# Reading the Binding Surface of a Saccharothrix Immunity Protein

One arginine stands out on this target: a positive charge on a strand whose neighbours are rich in acids. The target is immunity protein 10 of a polymorphic toxin system, from Saccharothrix. Immunity proteins of this kind protect a cell from a partner toxin.

Both the structures and the binding effects described here are computed predictions; none has been measured.

Target sequence: MVEVTARYFRFVEDEDDEVLEAGFAETEDGTGFVLLIQRSLYEPEEQEVRLGMDTYCLVSGGQSIYGGLRRAIRLDQGLDLTLSSEAAELLELPVDLQVRLDGQVAAAAEVLDALPRIVMWGREEERPELLGFDDGRSQDRPT

Starting binder sequence: MSYKEVIERIKEDAKREVDEVVREKRSAEEKKAAAQRLFKEFFSRVYSSESALSEDSIDIWVIVDAYRGLFRYIRKLLLE

In silico complex, binder last:
């Protein structure tokens, strides 16, 4: 398993661009590790389904792929990701990637809190297993 | 020209390039492949720009904001 570091985080819900976007970056200028995870805000259209664009999109290193996240594990100071072989190869990332969360604690929490909304959308075959995202840390008690 | 203005210019140039590619390509798959190449070129141009390296600090989120706008533009073209 290979470790990368993320120190800068941002979640965006952009109604004009019609996108939900989670961003992870190692450096402020984006020259290190960068990962974006995006989905559209609207229901997939017929042509989007035909093109395989009816799922979230992973972006890293200037490359993009629809789908390809198999598992995400939320830890106190980390996020463990498992990618499909195709996604890992295209994005030039290891299949098993450990993201160490090192800074901007509130922004990191906001991004991680939003991650299920992004990746549990669209084509069911691409929806990852999520662990640690509903561990009872909600502000309100469940029913 | 400021760093943000350079990035916006690169974004607008990319929009024009994708418009030209879409006009030439007829299959949705060919359009999608061309769009993905232009996304990669966007980031390469941003980090290769001498003006972007001059006085201003590069900020990843400014780059990502421009990318997101370009991504939205291209996605709409693919659905036409």
């Amino acid at each position: 398993m290979v470790e990368v570091t993320a120190r800068y985080f941002r979640f965006v819900e952009d109604e004009d661009d019609e996108v939900l976007e989670a961003g992870f970056a190692e450096t402020e200028d984006g020259t290190g590790f960068v990962l974006l995870i995006q989905r559209s805000l609207y229901e997939p259209e017929e042509q989007e389904v035909r093109l395989g664009m009816d799922t979230y999109c992973l972006v890293s290193g200037g490359q993009s792929i629809y789908g390809g996240l198999r598992r995400a594990i939320r830890l106190d100071q980390g996020l463990d990701l498992t990618l499909s072989s195709e996604a890992a190869e295209l994005l030039e990332l290891p299949v098993d990637l450990q993201v160490r969360l090192d800074g901007q604690v509130a922004a990191a929490a906001e991004v991680l809190d939003a991650l299920p909304r992004i990746v549990m959308w669209g084509r069911e075959e691409e929806r990852p297993e999520l662990l640690g995202f509903d561990d009872g840390r909600s502000q309100d008690r469940p029913t | 020209m400021s760093y943000k203005e350079v990035i916006e210019r690169i974004k607008e140039d990319a929009k024009r390039e994708v418009d030209e590619v879409v006009r030439e390509k007829r299959s949705a798959e060919e359009k999608k492949a061309a769009a993905q190449r232009l996304f990669k070129e966007f980031f390469s141009r941003v980090y290769s720009s001498e003006s972007a390296l001059s006085e201003d600090s590069i900020d990843i989120w400014v780059i990502v904001d421009a990318y997101r706008g370009l991504f939205r533009y291209i996605r709409k073209l693919l659905l036409e």

The arginine is the target's R10. Around it lie the target's acids D14, D17, E18 and E21, with nonpolar L36, L51, M53 and V59 further along the surface. The binder is an 80-residue minibinder that lays its helices 2 and 3 across this area. Each variant below is compared with the current lead, which at first is the starting design.

## R10 and the acids around it

Q: What is the expected effect of W61L, R68D and L78E, made together, on binding?

A: Expected to diminish binding, by a large margin, so the starting design remains the current lead. All three residues sit on binder helix 3. W61 lies against the target's Y8, F9, R10 and G23, R68 forms salt bridges with D14, D17 and E21, and L78 rests on M53 while its backbone hydrogen-bonds to Q47. The variant has no reliably predicted pose, so its new contacts can't be described. R68→D probably hurts by placing a negative charge among acids, but the three shares can't be separated.

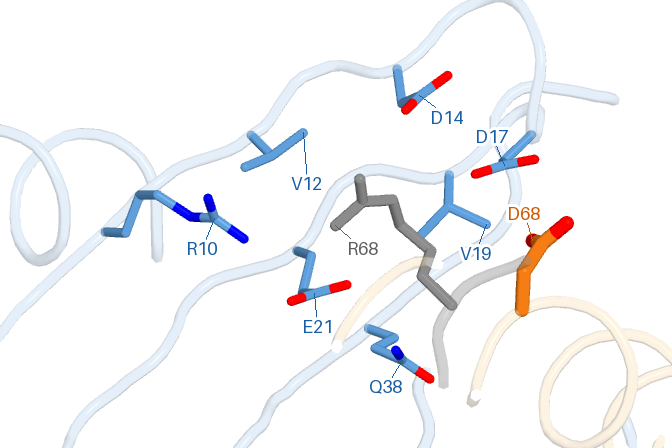
Close-up of R68→D laid onto the earlier design's pose, with the old side chain gray, the new one orange and target residues, including R10, D14, D17 and E21, in blue. Dashes in these pictures mark polar contacts in a single prediction; only those that persist from model to model count as bonds in the text.

Q: Describe the change in predicted affinity resulting from D59W, Y67R and R68K.

A: Predicted affinity falls steeply, and the lead is unchanged. D59, in the loop before helix 3, only grazes the target's E28. Y67 rests on the target's L36 and V59, and R68 is the residue bridged to the acids. Again the pose is too uncertain to read new contacts. Y67→R would bring a charge to a nonpolar patch, a plausible cost. R68→K keeps the positive charge, so its part in the loss is unclear.

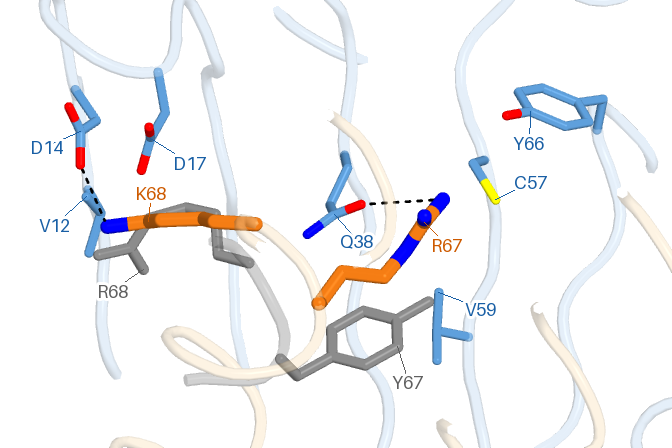
Close-up of R68→K and Y67→R, with target residues including D14, D17 and V59.

Q: Would you expect D65W with G69H to help this binder engage the target?

A: No, it should hinder engagement badly, and the starting design stays in front. On helix 3, D65 forms a salt bridge with the target's R10, while G69 passes close to D17 with little contact. No dependable pose is predicted for the pair. Tryptophan has no charge with which to answer R10, which may explain part of the loss; the bulk added by G69→H could also matter.

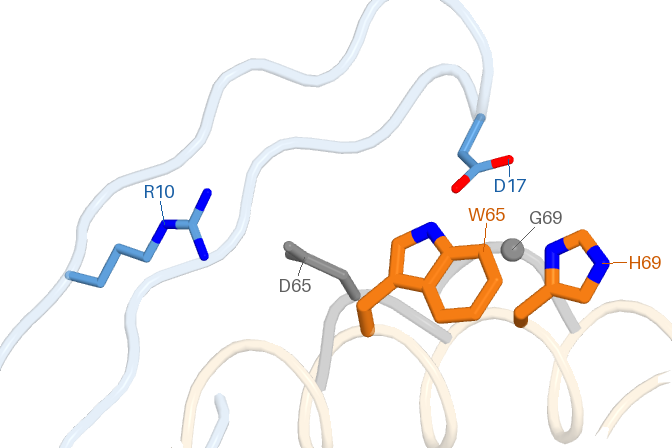
Close-up of D65→W and G69→H, with target residues R10 and D17.

## The L51, M53 and Y66 surface, and the D29 loop

Q: What is the expected effect of K32F plus F71Q on binding?

A: Expected to enhance binding, and this variant becomes the current lead. K32, on helix 2, rests on the target's L51, M53 and Y66 and hydrogen-bonds to the backbone of L51. F32 gives up that bond but keeps all three packing contacts. On helix 3, F71 makes only slight contact with Q38 and Y66, whereas Q71 hydrogen-bonds to Q38. An aromatic ring probably suits the largely nonpolar surface at position 32, though the two substitutions aren't tested apart.

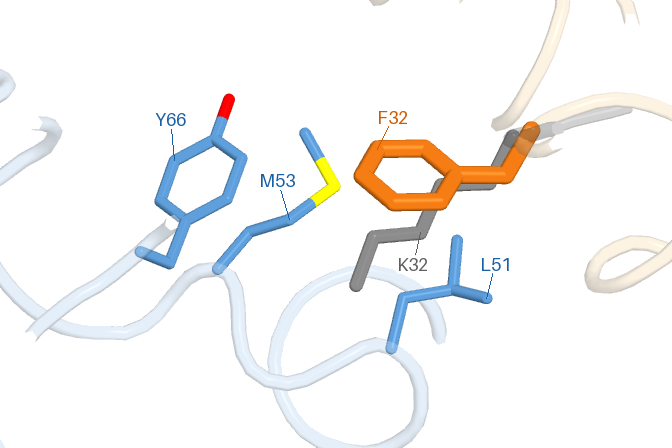
Close-up of K32→F, with target residues L51, M53 and Y66.

Q: Describe the change in predicted affinity resulting from Y47K, D59N and V64A.

A: Predicted affinity falls, and the lead holds its place. Y47, on helix 2, packs against the target's G30 and T31 and hydrogen-bonds to the backbone of D29 and G30; K47 keeps no lasting contact. N59 still only skims the loop at E28 and D29, and A64 still touches L36, with a smaller side chain. The lost contact at position 47 is the likeliest cause, but not an isolated one.

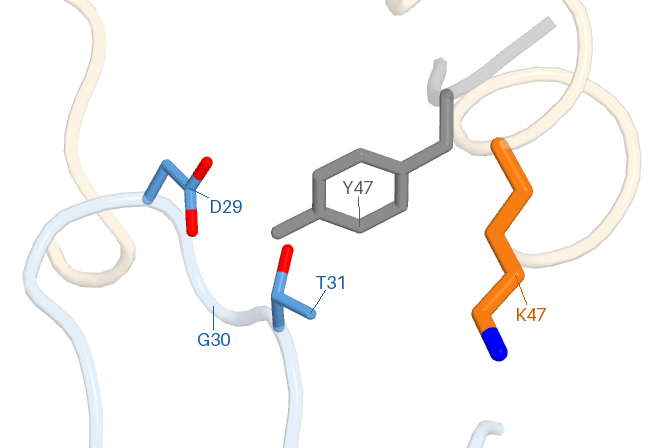
Close-up of Y47→K, with target residues D29, G30 and T31.

Q: Would you expect F32L with Y67E to help this binder engage the target?

A: No, it should hinder engagement, and the lead is kept. F32 covers the target's L51, M53 and Y66, while L32 has only a faint contact with L51. Y67 packs on V59; E67 instead hydrogen-bonds to Q38 and sits near E21, another negative charge. Q71 also loses its own bond to Q38. The smaller, non-aromatic leucine probably covers too little surface, though E67 may share the blame.

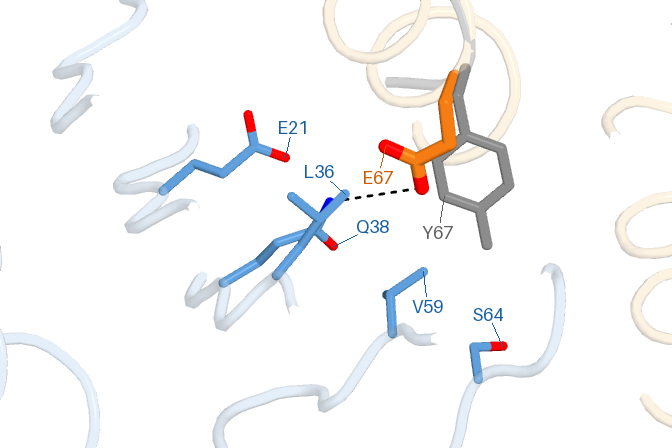
Close-up of Y67→E, with target residues including E21, Q38 and V59.

Q: What is the expected effect of A28Q and Q71L on binding?

A: Expected to diminish binding severely, leaving the lead as it was. A28, on helix 2, packs on the target's Q47, but the longer Q28 scarcely meets it. Q71 hydrogen-bonds to Q38, and L71 merely brushes it. Leucine can't form that side-chain bond, which is a likely cost. Even so, these modest contact changes don't fully explain so large a predicted drop.

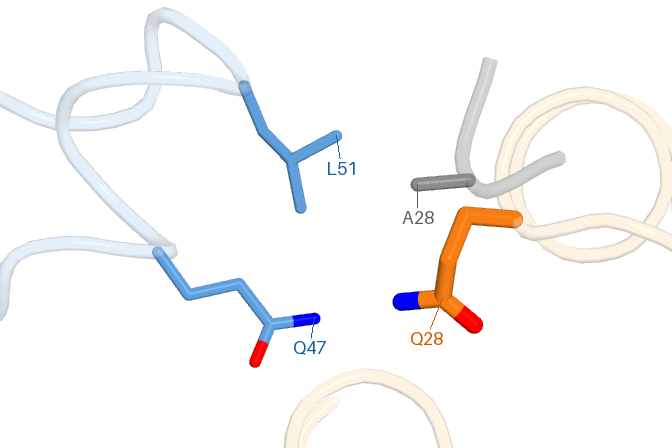
Close-up of A28→Q, with target residues Q47 and L51.

## The G61, G62 and S64 stretch

Q: Describe the change in predicted affinity resulting from A35G, F39Q and F43Y.

A: Predicted affinity rises, and this variant takes over as the current lead. All three positions are on helix 2. Residue 35 has no lasting target contact before or after. F39 only grazes the target's G62, while Q39 hydrogen-bonds to S64. F43 packs on G62, and Y43 covers both G61 and G62. Nearby, Y67 gains packing on G62 and a hydrogen bond to its backbone. A polar side chain at 39 probably suits S64, but the gain belongs to the set.

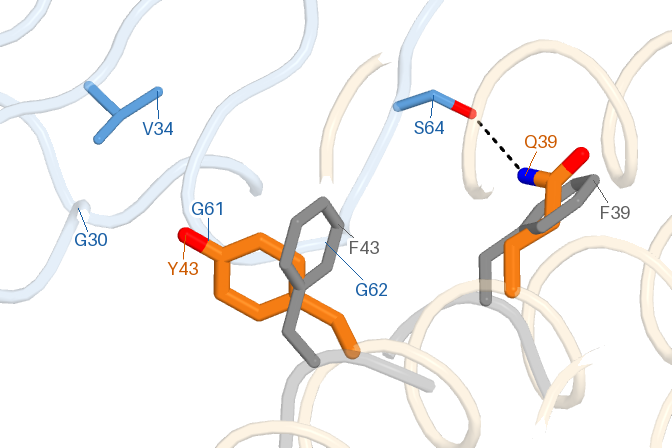
Close-up of F43→Y and F39→Q, with target residues including G61, G62 and S64.

Q: Would you expect Y67F with L79F to help this binder engage the target?

A: No, engagement seems unaffected, and the lead stays. F67 keeps its packing on the target's V59 and G62 but loses the hydrogen bond to G62's backbone. L79, near the end of helix 3, touches Q47, E48, L51 and M53; F79 keeps all but Q47. The retained nonpolar packing probably accounts for the steady prediction.

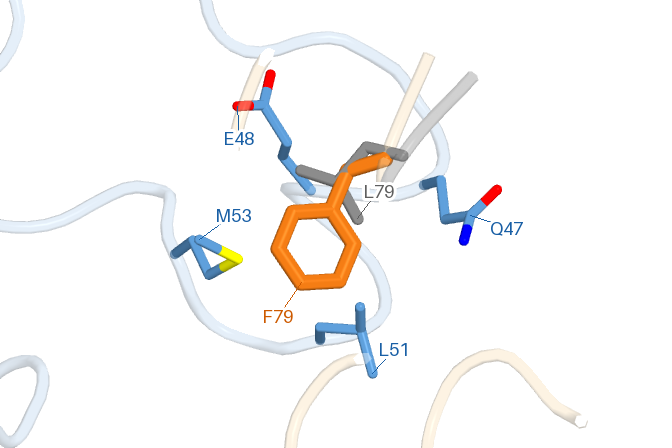
Close-up of L79→F, with target residues Q47, E48, L51 and M53.

## The Q47 to M53 edge

Q: What is the expected effect of R75K and L79F on binding?

A: Expected to have no effect, so the lead is unchanged. R75, on helix 3, has a salt bridge to the target's E48 and hydrogen bonds to Y42 and the backbone of M53. K75 keeps only packing on M53. F79 holds on to Q47, L51 and M53 but leaves E48. The contacts lost at 75 look substantial, and the contact list doesn't show why they cost so little.

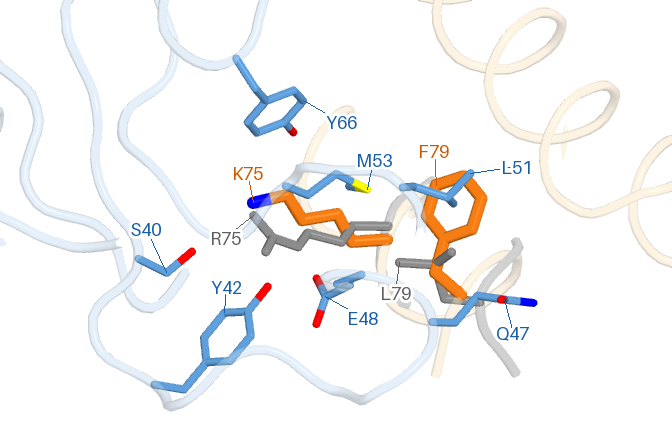
Close-up of R75→K and L79→F, with target residues including Y42, E48, L51 and M53.

Q: Describe the change in predicted affinity resulting from D59Y, Q71E and L79Y.

A: Predicted affinity drops sharply, and the lead remains. Y59 gains packing on the target's E28. E71 loses the hydrogen bond to Q38. Y79 packs on E45 and E48 and hydrogen-bonds to E48, but leaves Q47, L51 and M53. Trading nonpolar contacts for acidic ones is a plausible cost, since the F79 variants kept L51 and M53. Q71→E may contribute too.

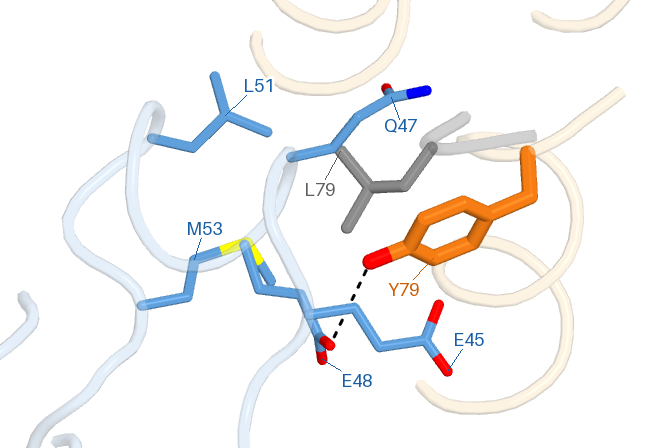
Close-up of L79→Y, with target residues including E45, E48, L51 and M53.

Q: Would you expect Q36K with R75K to help this binder engage the target?

A: No, engagement seems unaffected, and the lead isn't replaced. Q36, on helix 2, hydrogen-bonds to both the side chain and the backbone of the target's S64; K36 keeps only the backbone bond. Q39 loses its bond to S64 as well. K75 packs on M53 and hydrogen-bonds to S40, in place of R75's links to Y42 and E48. The remaining polar contacts may be enough.

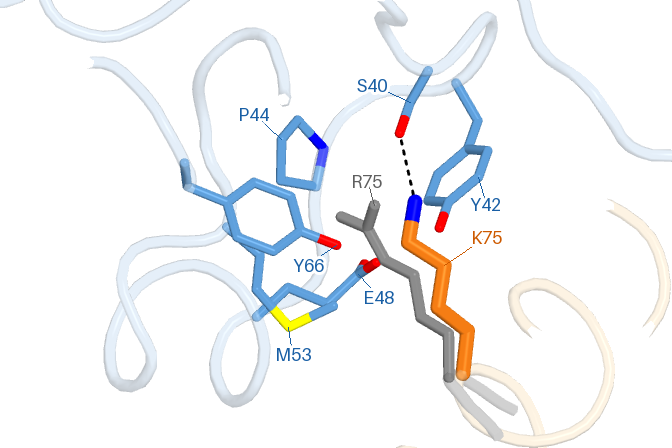
Close-up of R75→K, with target residues including S40, Y42, E48 and M53.

## The D16 to E18 corner and its surroundings

Q: What is the expected effect of Y67F and R72K on binding?

A: Expected to have no effect; the lead stands. F67 again keeps V59 and G62 without the backbone bond. R72, on helix 3, packs on the target's D17, bridges to E18 and hydrogen-bonds to the backbone of D16. K72 still packs on D17 and moves its salt bridge there. Keeping a positive charge beside these acids probably helps to hold the prediction steady.

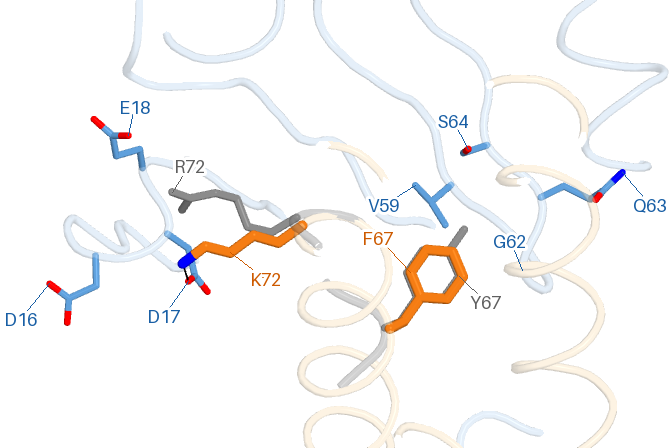
Close-up of R72→K and Y67→F, with target residues including D17, E18, V59 and G62.

Q: Describe the change in predicted affinity resulting from D19A, Y47M and R75K.

A: Predicted affinity holds steady, and the lead is retained. Residue 19, on helix 1, has no lasting target contact in either form. M47 loses the tyrosine's hydrogen bond to the D29 and G30 backbone but still packs on G30 and T31. K75 packs on M53 and hydrogen-bonds to S40. The packing kept at 47 probably matters more than the lost bond.

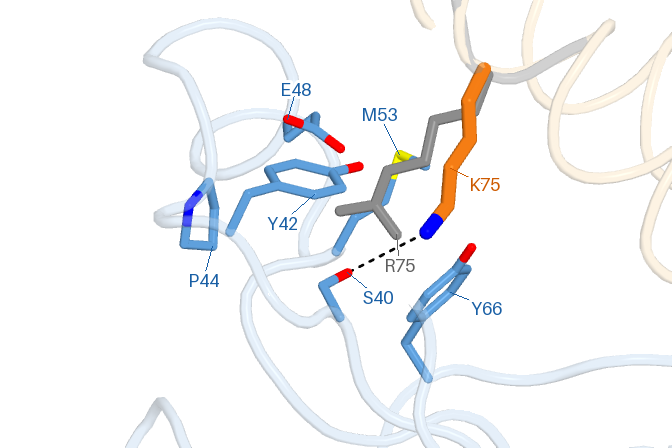
Close-up of R75→K, with target residues including S40, Y42, E48 and M53.

Q: Would you expect Y47M with R72H to help this binder engage the target?

A: No, engagement seems unaffected, and the lead stays put. M47 once more keeps G30 and T31. H72 packs on the target's D17 and E18 and hydrogen-bonds to the backbone of D17, while the binder's K76 picks up a salt bridge with E18. That new bridge may make up for the one lost by R72.

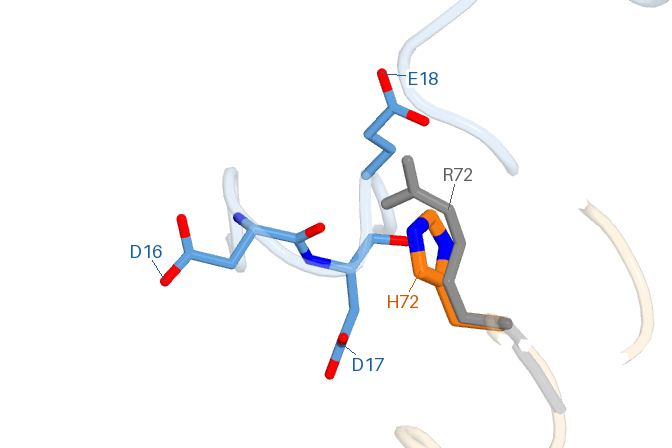
Close-up of R72→H, with target residues D16, D17 and E18.

Q: What is the expected effect of G69S, R72H and R75K on binding?

A: Expected to have no effect, so the lead is kept. S69, like G69, hardly meets the target's D17. H72 makes the same contacts as in the previous variant, and K76 again bridges to E18. K75 packs on M53 and hydrogen-bonds to S40 and Y42. These replacement contacts probably offset those lost.

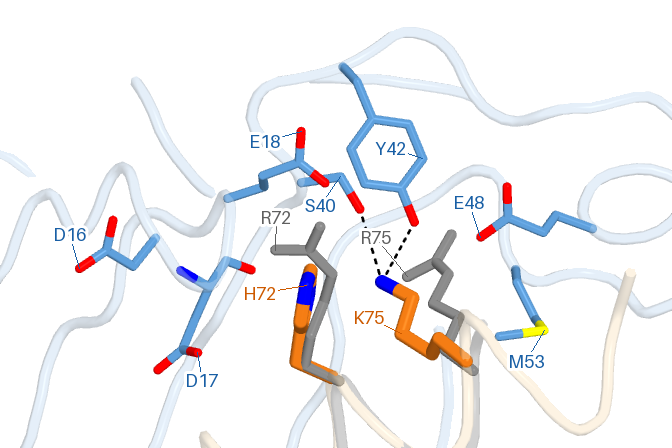
Close-up of R75→K and R72→H, with target residues including D17, E18, Y42, E48 and M53.

The overall best is therefore the variant that brought in A35G, F39Q and F43Y on top of K32F and F71Q. It is predicted to bind far better than the starting design.

Final binder sequence: MSYKEVIERIKEDAKREVDEVVREKRSAEEKFAAGQRLQKEFYSRVYSSESALSEDSIDIWVIVDAYRGLQRYIRKLLLE

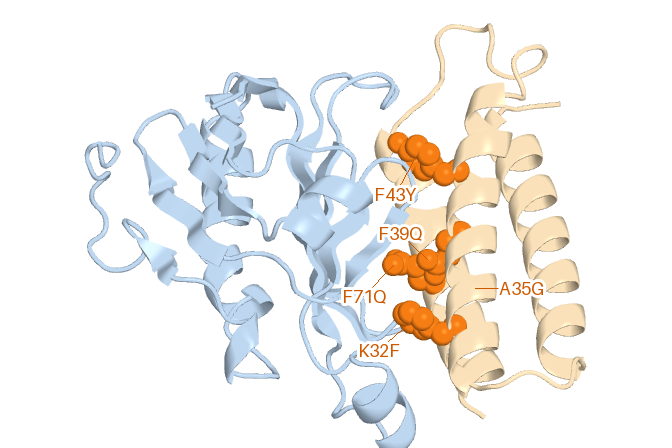
The whole final complex, with the target pale blue, the binder pale orange and the side chains that differ from the start shown as orange spheres.

## What this target wants from a binder

Q: Which positions carry the interface, and what does each need?

A: The predictions favor opposite charges around R10: an acid at binder position 65 to meet it, and arginine at 68 among D14, D17 and E21. Both positions changed only within variants predicted to be much weaker, so their individual weight is unproven. W61 belongs with them, on the same evidence.

Against L51, M53 and Y66, they favor phenylalanine at 32 over lysine or leucine. Position 67 appears to want an uncharged aromatic: F is tolerated, while R and E appear only in weaker variants. Position 79 accepts L or F. Near Q38 and S64, polar glutamines at 71 and 39 look suitable, and Y43 covers the two glycines. Each of these gains arrived in company.

Q: What is flexible, and what is best avoided?

A: Lysine at 75, and lysine or histidine at 72, leave predicted binding steady. So does methionine at 47, which keeps its packing on G30 and T31, whereas lysine there loses it in a weaker variant. The predictions advise against negative charge near the target's acids, charge on its nonpolar patch, and losing the hydrogen bond from 71 to Q38. Because the substitutions were made in groups, these remain leads to test one at a time.